# Antibody Fv against an Asp23/Gls24 family envelope stress response protein

Target (Lachnospiraceae; possibly one domain of the protein): MNTNEAKNIGEIYIADEVVSAVAGLAALEVEGVKAVAGKPSENFNSKHAYKKVKVQVVGAFVYVDMSVDIKYGYSIPKVTRQIQEKVITALQNMIGLTCKEVNVRVVVAPDVV

Starting Fv, VH then VL: VH: QVQLKQSDAELVKPGASVKISCKASGYTSTLIDIHWVKQKPEQGLDWIGYIYIEFGPQKYNEKFKDKVTLTADKSSSTASMHLNSLTSEDSAVYFCKRIERNGSYWGQGTTLTVSS VL: DILMTQSHKFMSTSVGDRVSITCKASQDIRNNLAWYQQKPGRSPKVLIYSASKRHTGVPDRFTGSGSGTDFTLTISNVQSEDLTDYFCQQLYKLPFTFGVGTKLELK

The predicted pose of the binder on its target:
């Protein structure tokens, strides 16, 4: 709200929270993904964990960092690749952002091993 | 060092199709988006679209979506632009480029001449 | 689409002078603007990124300024090799649009 001229341009700015949520939901759509969060230390069982995916938006570009828990019996390299593809596609189609990085850290929680 | 090397100049007839290629090297990242730009003499530059080499997702400027098809080949690290139904309006220099936070890296350009 | 306007297609100057080339965006692009130099028959070369940051190896006489909608490339102590074409490009929103360019000529 700090400048009236920014509002007069008519441009709508997408909040980072929306970008994070879109990326996190896209990752959750991949078969084999049990949970998504921003950091390995987060409570993956929280209903808001996927919204905490880390994003940095620079103009039309976005850098994404996430942590994921993968279901037993799934190939980590294959699921990770599918996550990247889903996130890239979702951010491009829904928000119009071009991903420069989609970093996926796989976390093995003790109670799921 | 990041490098983009484009295919040689093309002379083609109206109505034909052509493929212009761009080989990317010197990258450490696997997520490589290659952008394409058209430059006509005295008409400036137009951004055409981009494609990811490894994953194949692509985005087009609306004004080129019926003229251009972008493809990529991961094994050769090559992006290609296919232009169909060529007319004299397609005669231009076409550049591939990589856009980074600290600037952009351009290929050397490929001159396309459409003439009978 | 965001329109990028360079109001002067041609500008005349002399070696040793200071010249300013302008670029105006049709909407707020914050600092997401690049300046390019292009010599005849060559590909464009980045001079400035993020509106004001000089790319590696670019001489100190090239300075970028501005934000939002109004941007300026200033060349101090113009050299003979600087008498060529300059383009701006916005990198804020697809499609990434360019200014039409400004040719810097000898007065």
């Amino acid at each position: 709200m700090n400048t009236n001229e920014a509002k007069n341009i008519g441009e709508i700015y997408i909040a980072d929270e929306v970008v994070s949520a879109v990326a996190g939901l896209a990752a959750l759509e991949v078969e084999g993904v049990k949970a998504v969060a921003g950091k390995p230390s987060e409570n993956f069982n929280s209903k808001h964990a996927y919204k905490k995916v880390k994003v940095q938006v620079v103009g039309a570009f976005v850098y994404v960092d996430m942590s994921v828990d993968i279901k037993y019996g799934y190939s980590i390299p294959k699921v990770t690749r599918q996550i990247q593809e889903k996130v890239i596609t979702a951010l491009q189609n829904m928000i119009g952002l071009t991903c420069k990085e989609v970093n996926v850290r796989v976390v093995v929680a003790p109670d799921v091993v | 060092q990041v490098q983009l090397k484009q295919s040689d100049a093309e002379l083609v007839k109206p109505g034909a199709s052509v493929k212009i290629s761009c080989k990317a090297s010197g990258y450490t990242s696997t997520l490589i988006d290659i952008h394409w730009v058209k430059q006509k003499p005295e008409q400036g530059l137009d951004w055409i679209g981009y494609i990811y080499i490894e994953f194949g997702p692509q985005k087009y400027n609306e004004k080129f979506k019926d003229k251009v098809t972008l493809t990529a080949d991961k094994s050769s690290s090559t992006a290609s632009m296919h232009l169909n139904s060529l007319t004299s309006e397609d005669s231009a220099v076409y550049f591939c480029k990589r856009i980074e936070r600290n600037g952009s890296y351009w290929g050397q350009g490929t001159t396309l001449t459409v003439s009978s | 689409d965001i329109l990028m306007t360079q109001s002067h297609k041609f500008m005349s100057t002399s070696v040793g002078d200071r010249v300013s080339i302008t670029c105006k965006a049709s909407q707020d692009i914050r600092n997401n603007l690049a300046w390019y130099q292009q010599k005849p028959g060559r590909s464009p070369k980045v001079l400035i990124y993020s509106a004001s940051k000089r790319h590696t190896g670019v001489p100190d006489r090239f300075t970028g300024s501005g934000s939002g909608t109004d941007f300026t490339l200033t060349i101090s102590n113009v050299q003979s090799e600087d008498l060529t074409d300059y383009f701006c490009q916005q990198l804020y929103k697809l499609p990434f649009t360019f200014g039409v360019g400004t040719k810097l000529e000898l007065k």

HC and LC mark the binder's heavy and light chains, and residues are numbered sequentially along each chain. Every structure and every outcome on this page was computed; nothing was measured in the lab.

The site combined a helical face (target R81, Q84, E85, I88, T89 and Q92), strand residues (Q56, V58, F61, Y63, E101 and V102) and loops (Y13, G59, A60, T98, C99 and K100). It offered greasy patches at I88 and F61, positive charge at R81 and K100, and exposed backbone at G59 and A60. In the starting model, CDR-H1 and CDR-H2 covered the helix and K100, CDR-H3 reached F61 and Q56, and the light chain lay along G59 and A60. Each design below altered the best design so far.

## 1. HC L31→Y with LC D28→E

HC L31, in CDR-H1, packed against target I88, C99, K100 and E101. LC D28, in CDR-L1, made only slight contact with target I9 and Y13. With both substitutions the design was a poorer predicted binder, so the start remained the reference. Y31 hydrogen-bonded to Q84 and packed on Q84 and I88, but no longer covered C99, K100 or E101; E28 touched nothing steadily. The larger, more polar tyrosine may have suited this spot less well than leucine, though the pair was not separated.

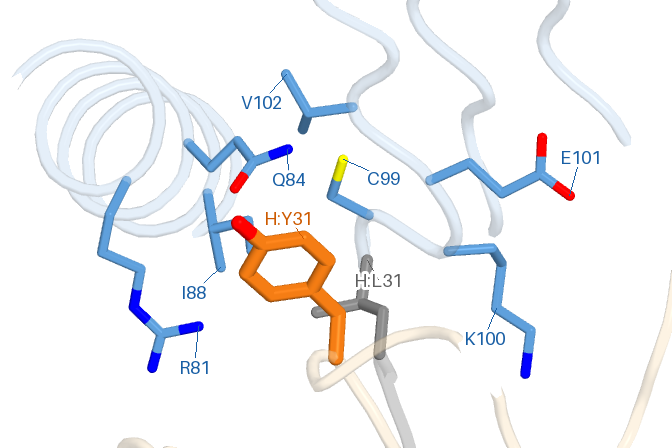
Close-up of HC L31→Y with target R81, Q84, I88, C99, K100, E101 and V102; old side chain gray, new one orange, target residues blue. Here and below, any dashes link polar atoms that lie close in one sampled model; some don't hold up in repeat predictions, and the text doesn't count them.

## 2. HC F55→L with HC E100→D

HC F55, in CDR-H2, lay across target R81, Q84, E85 and I88. HC E100, in CDR-H3, had no steady contact. Predicted affinity decreased, and the starting design was kept. L55 reached only R81 and E85, and the neighboring HC E54 lost its salt bridge with R81. D100 was as idle as E100 had been. Leucine is smaller than phenylalanine and lacks its flat ring, which probably explains the reduced cover.

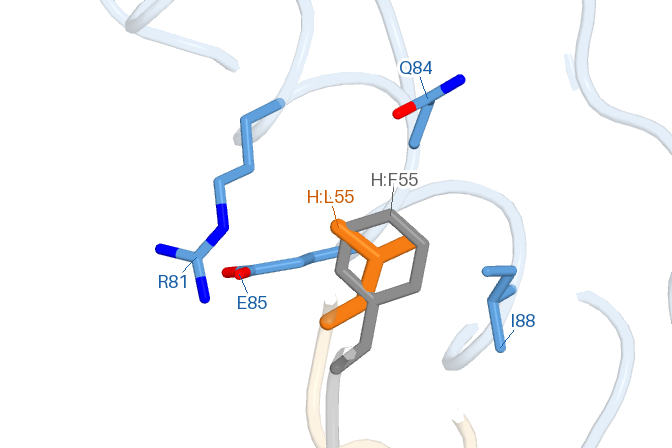
Close-up of HC F55→L with target R81, Q84, E85 and I88.

## 3. HC Y50→L with HC R101→L

HC Y50, in CDR-H2, hydrogen-bonded to target Q92 and T98 and packed on T98. HC R101, in CDR-H3, hydrogen-bonded to target Q56. The double substitution gave a poorer predicted binder and was dropped. L50 kept only faint contact with Q92 and T98, while L101 packed on V58 and Y63. Leucine's side chain cannot hydrogen-bond, so both positions gave up polar contacts, and the new greasy ones apparently did not make up for them.

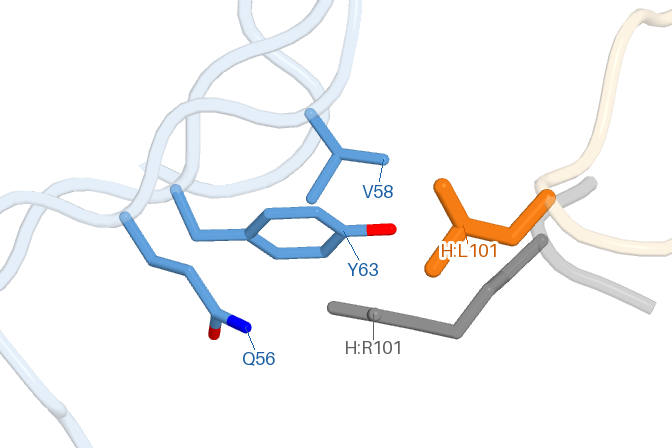
Close-up of HC R101→L with target Q56, V58 and Y63.

## 4. HC Y50→V with HC Y52→V

Two CDR-H2 tyrosines changed here. HC Y50 made the contacts with Q92 and T98 described above; HC Y52 packed on target I88 and hydrogen-bonded to the backbone of C99. Predicted affinity fell by a large margin, and the start stayed in place. The model gave no trustworthy placement for the variant, so its contacts cannot be read. Valine lacks both the ring and the hydroxyl, a plausible reason for the drop, but the two losses cannot be told apart.

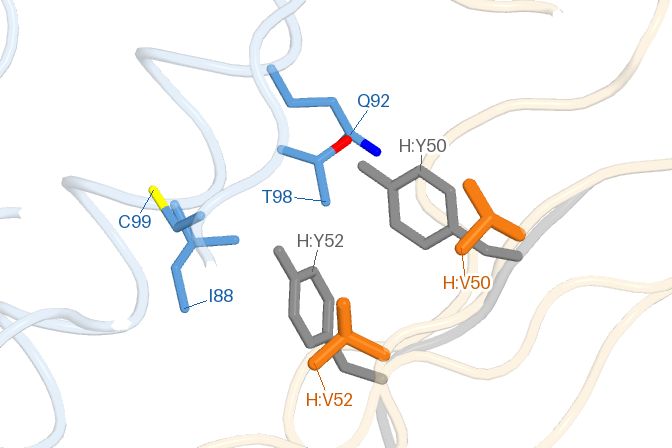
HC Y52→V and Y50→V laid onto the earlier design's pose, with target I88, Q92, T98 and C99.

## 5. HC F55→S with LC L94→H

HC F55 was again the residue spread over R81, Q84, E85 and I88. LC L94, in CDR-L3, only grazed target T98. This design came out roughly level with the best so far, which was retained. S55 gave up the packing and hydrogen-bonded to E85, while H94 hydrogen-bonded to T98. The new polar contacts may have offset the lost greasy surface, but which substitution helped or hurt is unknown.

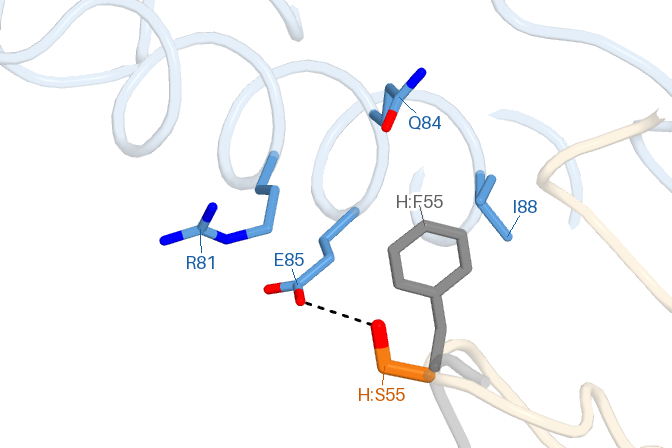
Close-up of HC F55→S with target R81, Q84, E85 and I88.

## 6. HC E54→W with HC F55→W

In CDR-H2, HC E54 formed a salt bridge with target R81, beside F55 and its four helix contacts. Putting tryptophan at both positions made a poorer predicted binder, and the reference did not change. W55 touched the same four residues as F55, but W54 found no steady partner. Tryptophan has no charge with which to replace the salt bridge, which may account for part of the decrease.

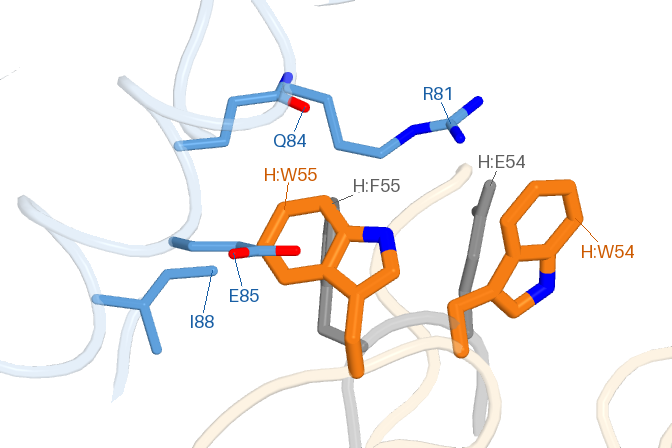
Close-up of HC F55→W and E54→W with target R81, Q84, E85 and I88.

## 7. LC R30→F with LC Y92→W

LC R30, in CDR-L1, made slight contact with target Y13. LC Y92, in CDR-L3, paired backbone to backbone with target A60. Predicted affinity decreased, so neither substitution was kept. F30 did pack on Y13, but W92 only brushed G59 and A60, and the hydrogen bonds from LC N32 to G59 and from LC L91 to A60 vanished too. The bulk of tryptophan may have disturbed this backbone pairing, although F30 could also have contributed.

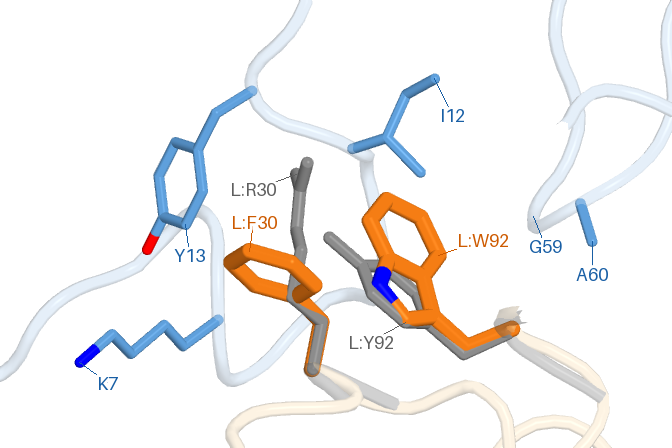
LC Y92→W and R30→F, with the old binder laid onto the new pose and target K7, I12, Y13, G59 and A60.

## 8. HC L31→G with HC E54→D

HC L31 packed on I88, C99, K100 and E101, and HC E54 held its salt bridge with R81. Together these substitutions made a far poorer predicted binder, and the start was still the design to beat. G31 barely met K100, and D54 made no steady contact, though HC T30 now packed on Q84. Glycine has no side chain to cover the greasy patch, and aspartate, with the same charge as glutamate, is shorter. Either change could have weakened the interface.

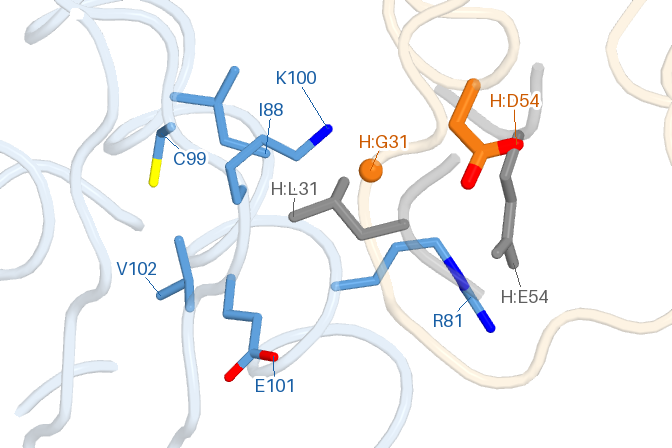
Close-up of HC L31→G and E54→D with target R81, I88, C99, K100, E101 and V102.

## 9. HC Q58→T with LC F96→V

HC Q58, in CDR-H2, used its backbone to hydrogen-bond to target Q92. LC F96, in CDR-L3, packed on target A60 and F61. This pair was a better predicted binder and became the best design so far. The contacts do not explain why: T58 only grazed Q92, and V96 had no steady contact, while LC L94 gained packing on A60. The two substitutions were never tested apart.

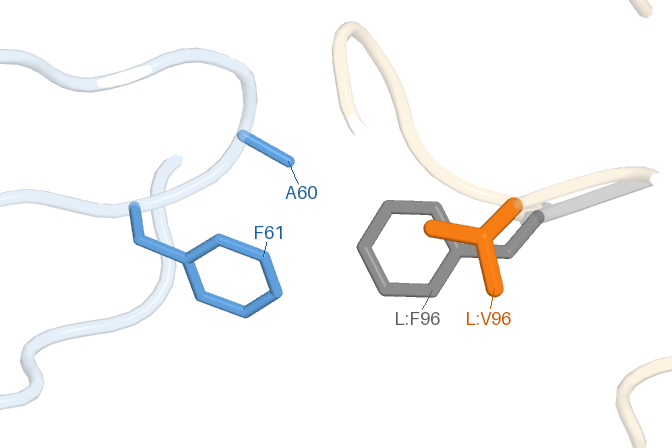
Close-up of LC F96→V with target A60 and F61.

## 10. HC D33→N with HC G56→N

HC D33, in CDR-H1, packed on target K100 and formed a salt bridge with it. HC G56, in CDR-H2, lightly touched I88. Predicted affinity dropped sharply, and the design from section 9 stayed the reference. No reliable pose came with the prediction, so the new contacts are unknown. Asparagine is neutral and cannot form a salt bridge with K100, a likely part of the loss; N56 may have added to it.

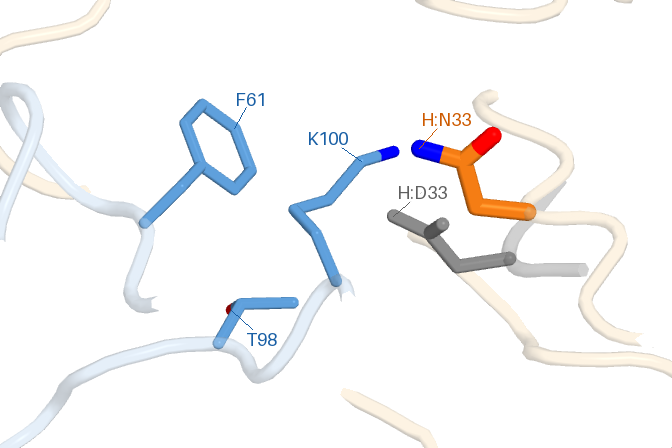
HC D33→N laid onto the earlier design's pose, with target F61, T98 and K100.

## 11. LC N32→Y

LC N32, in CDR-L1, packed on target G59 and hydrogen-bonded to its backbone. This single substitution produced a poorer predicted binder, and asparagine was kept. Y32 packed on V58 and G59 without the hydrogen bond, and HC L31 lost its packing on K100. The small polar side chain seems to have suited the exposed backbone better than a large ring.

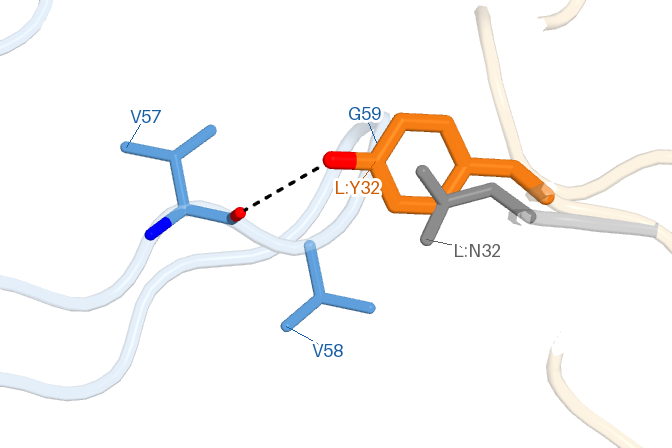
Close-up of LC N32→Y with target V57, V58 and G59.

## 12. HC Y52→D with LC Y92→Q

HC Y52 packed on I88 and hydrogen-bonded to the backbone of C99, while LC Y92 paired with A60 through its backbone. The outcome was a far poorer predicted binder, and the reference stood. D52 had no steady contact, and HC P57 lost its packing on Q92. Q92 of the light chain kept the backbone pairing with A60. A small, charged aspartate is a poor match for greasy I88, which probably explains much of the fall.

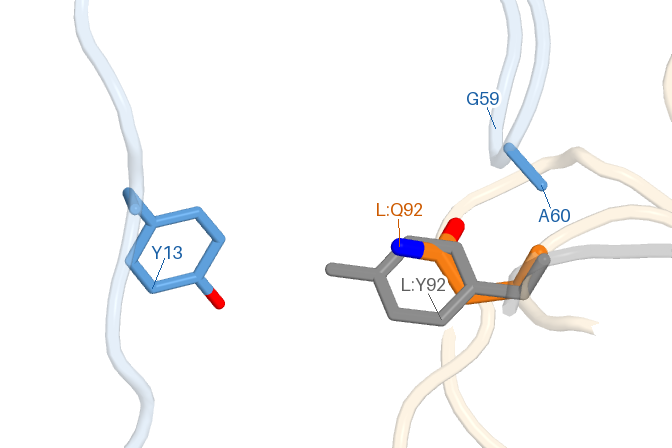
Close-up of LC Y92→Q with target Y13, G59 and A60.

## 13. HC E54→Y with HC P57→I

By this stage HC E54 no longer had a steady contact in the best design so far. HC P57, also in CDR-H2, packed on target I88 and Q92. Predicted affinity increased, and both substitutions were carried forward. Y54 packed on R81 and hydrogen-bonded to it; I57 kept I88 but not Q92. Tyrosine offers both a ring and a polar group to the arginine, a plausible source of the gain, though I57 may share in it.

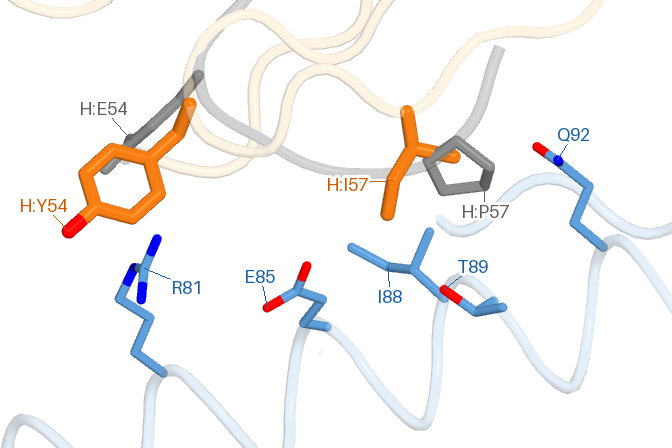
Close-up of HC P57→I and E54→Y with target R81, E85, I88, T89 and Q92.

## 14. HC L31→V

HC L31 now packed on I88, K100, E101 and V102. Changed alone to valine, it gave a better predicted binder, which became the new reference. V31 packed on Q84 and I88, and the adjacent HC T30 gained a hydrogen bond to Q84. Valine is smaller than leucine but still greasy, so it could stay against I88, perhaps while leaving T30 better placed.

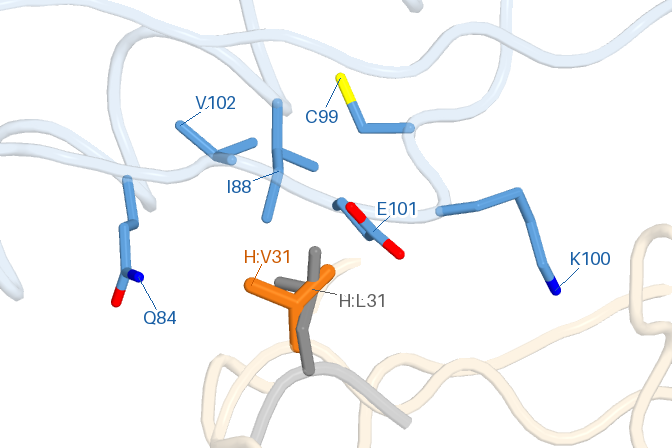
Close-up of HC L31→V with target Q84, I88, C99, K100, E101 and V102.

## 15. HC F55→K with HC R101→Q

HC F55 still covered R81, Q84, E85 and I88, and HC R101 hydrogen-bonded to Q56 and packed on Y63. The double substitution was a poorer predicted binder and was not adopted. K55 hydrogen-bonded to Q84 and packed on Q84 and E85, but lost R81 and I88; Q101 packed on V58 instead. T30's hydrogen bond to Q84 and V31's packing on I88 also disappeared. Lysine's positive charge is ill-suited to a place beside R81, which may have contributed.

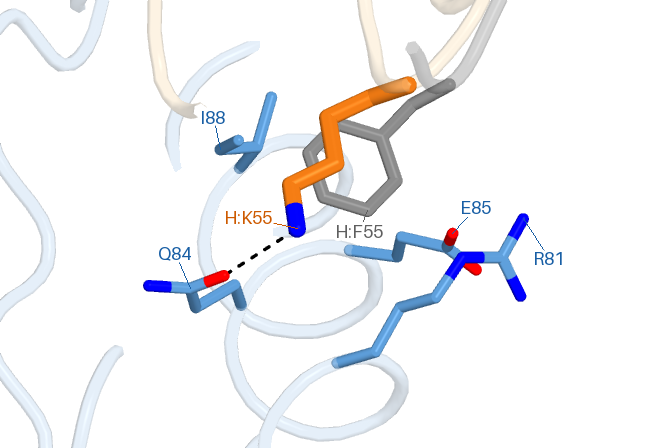
Close-up of HC F55→K with target R81, Q84, E85 and I88.

## Final design

The best design overall was the one from section 14, a far better predicted binder than the start. It carried HC L31→V, E54→Y, P57→I and Q58→T, plus LC F96→V.

Final Fv, VH then VL: VH: QVQLKQSDAELVKPGASVKISCKASGYTSTVIDIHWVKQKPEQGLDWIGYIYIYFGITKYNEKFKDKVTLTADKSSSTASMHLNSLTSEDSAVYFCKRIERNGSYWGQGTTLTVSS VL: DILMTQSHKFMSTSVGDRVSITCKASQDIRNNLAWYQQKPGRSPKVLIYSASKRHTGVPDRFTGSGSGTDFTLTISNVQSEDLTDYFCQQLYKLPVTFGVGTKLELK

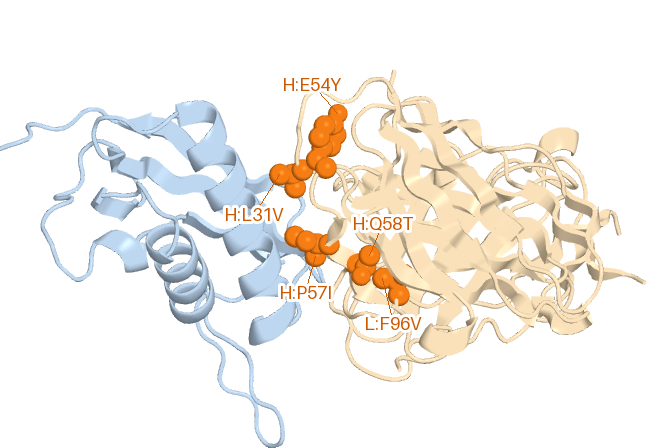
The whole final complex, target pale blue and binder pale orange, with side chains that differ from the start as orange spheres.

## What this target wants from a binder

The predictions favor a heavy chain that covers the helix around I88 with greasy and aromatic side chains. At HC 31 they favor a compact greasy residue: valine beat leucine on its own, while tyrosine and glycine did worse in pairs. HC 55 favors a broad aromatic; phenylalanine was never surpassed, although serine came out level alongside a light-chain change. HC 50 and 52 favor tyrosine, which combines a ring with hydrogen bonding, and every replacement tried there came in a design that lost ground.

Charge matters near K100 and R81. HC D33 appears valuable as the negative partner of K100, though its only test included a second substitution. Tyrosine at HC 54 looks promising against R81, and a positive charge at HC 55 looks unwise. HC R101 is best left alone, since both leucine and glutamine appeared in poorer designs.

On the light chain, the predictions favor a small polar residue at LC 32, facing the backbone of G59, and avoiding tryptophan at LC 92, where backbone pairing with A60 is at stake. The gains that came with HC T58, HC I57 and LC V96 are less certain guides, because each arrived with a partner.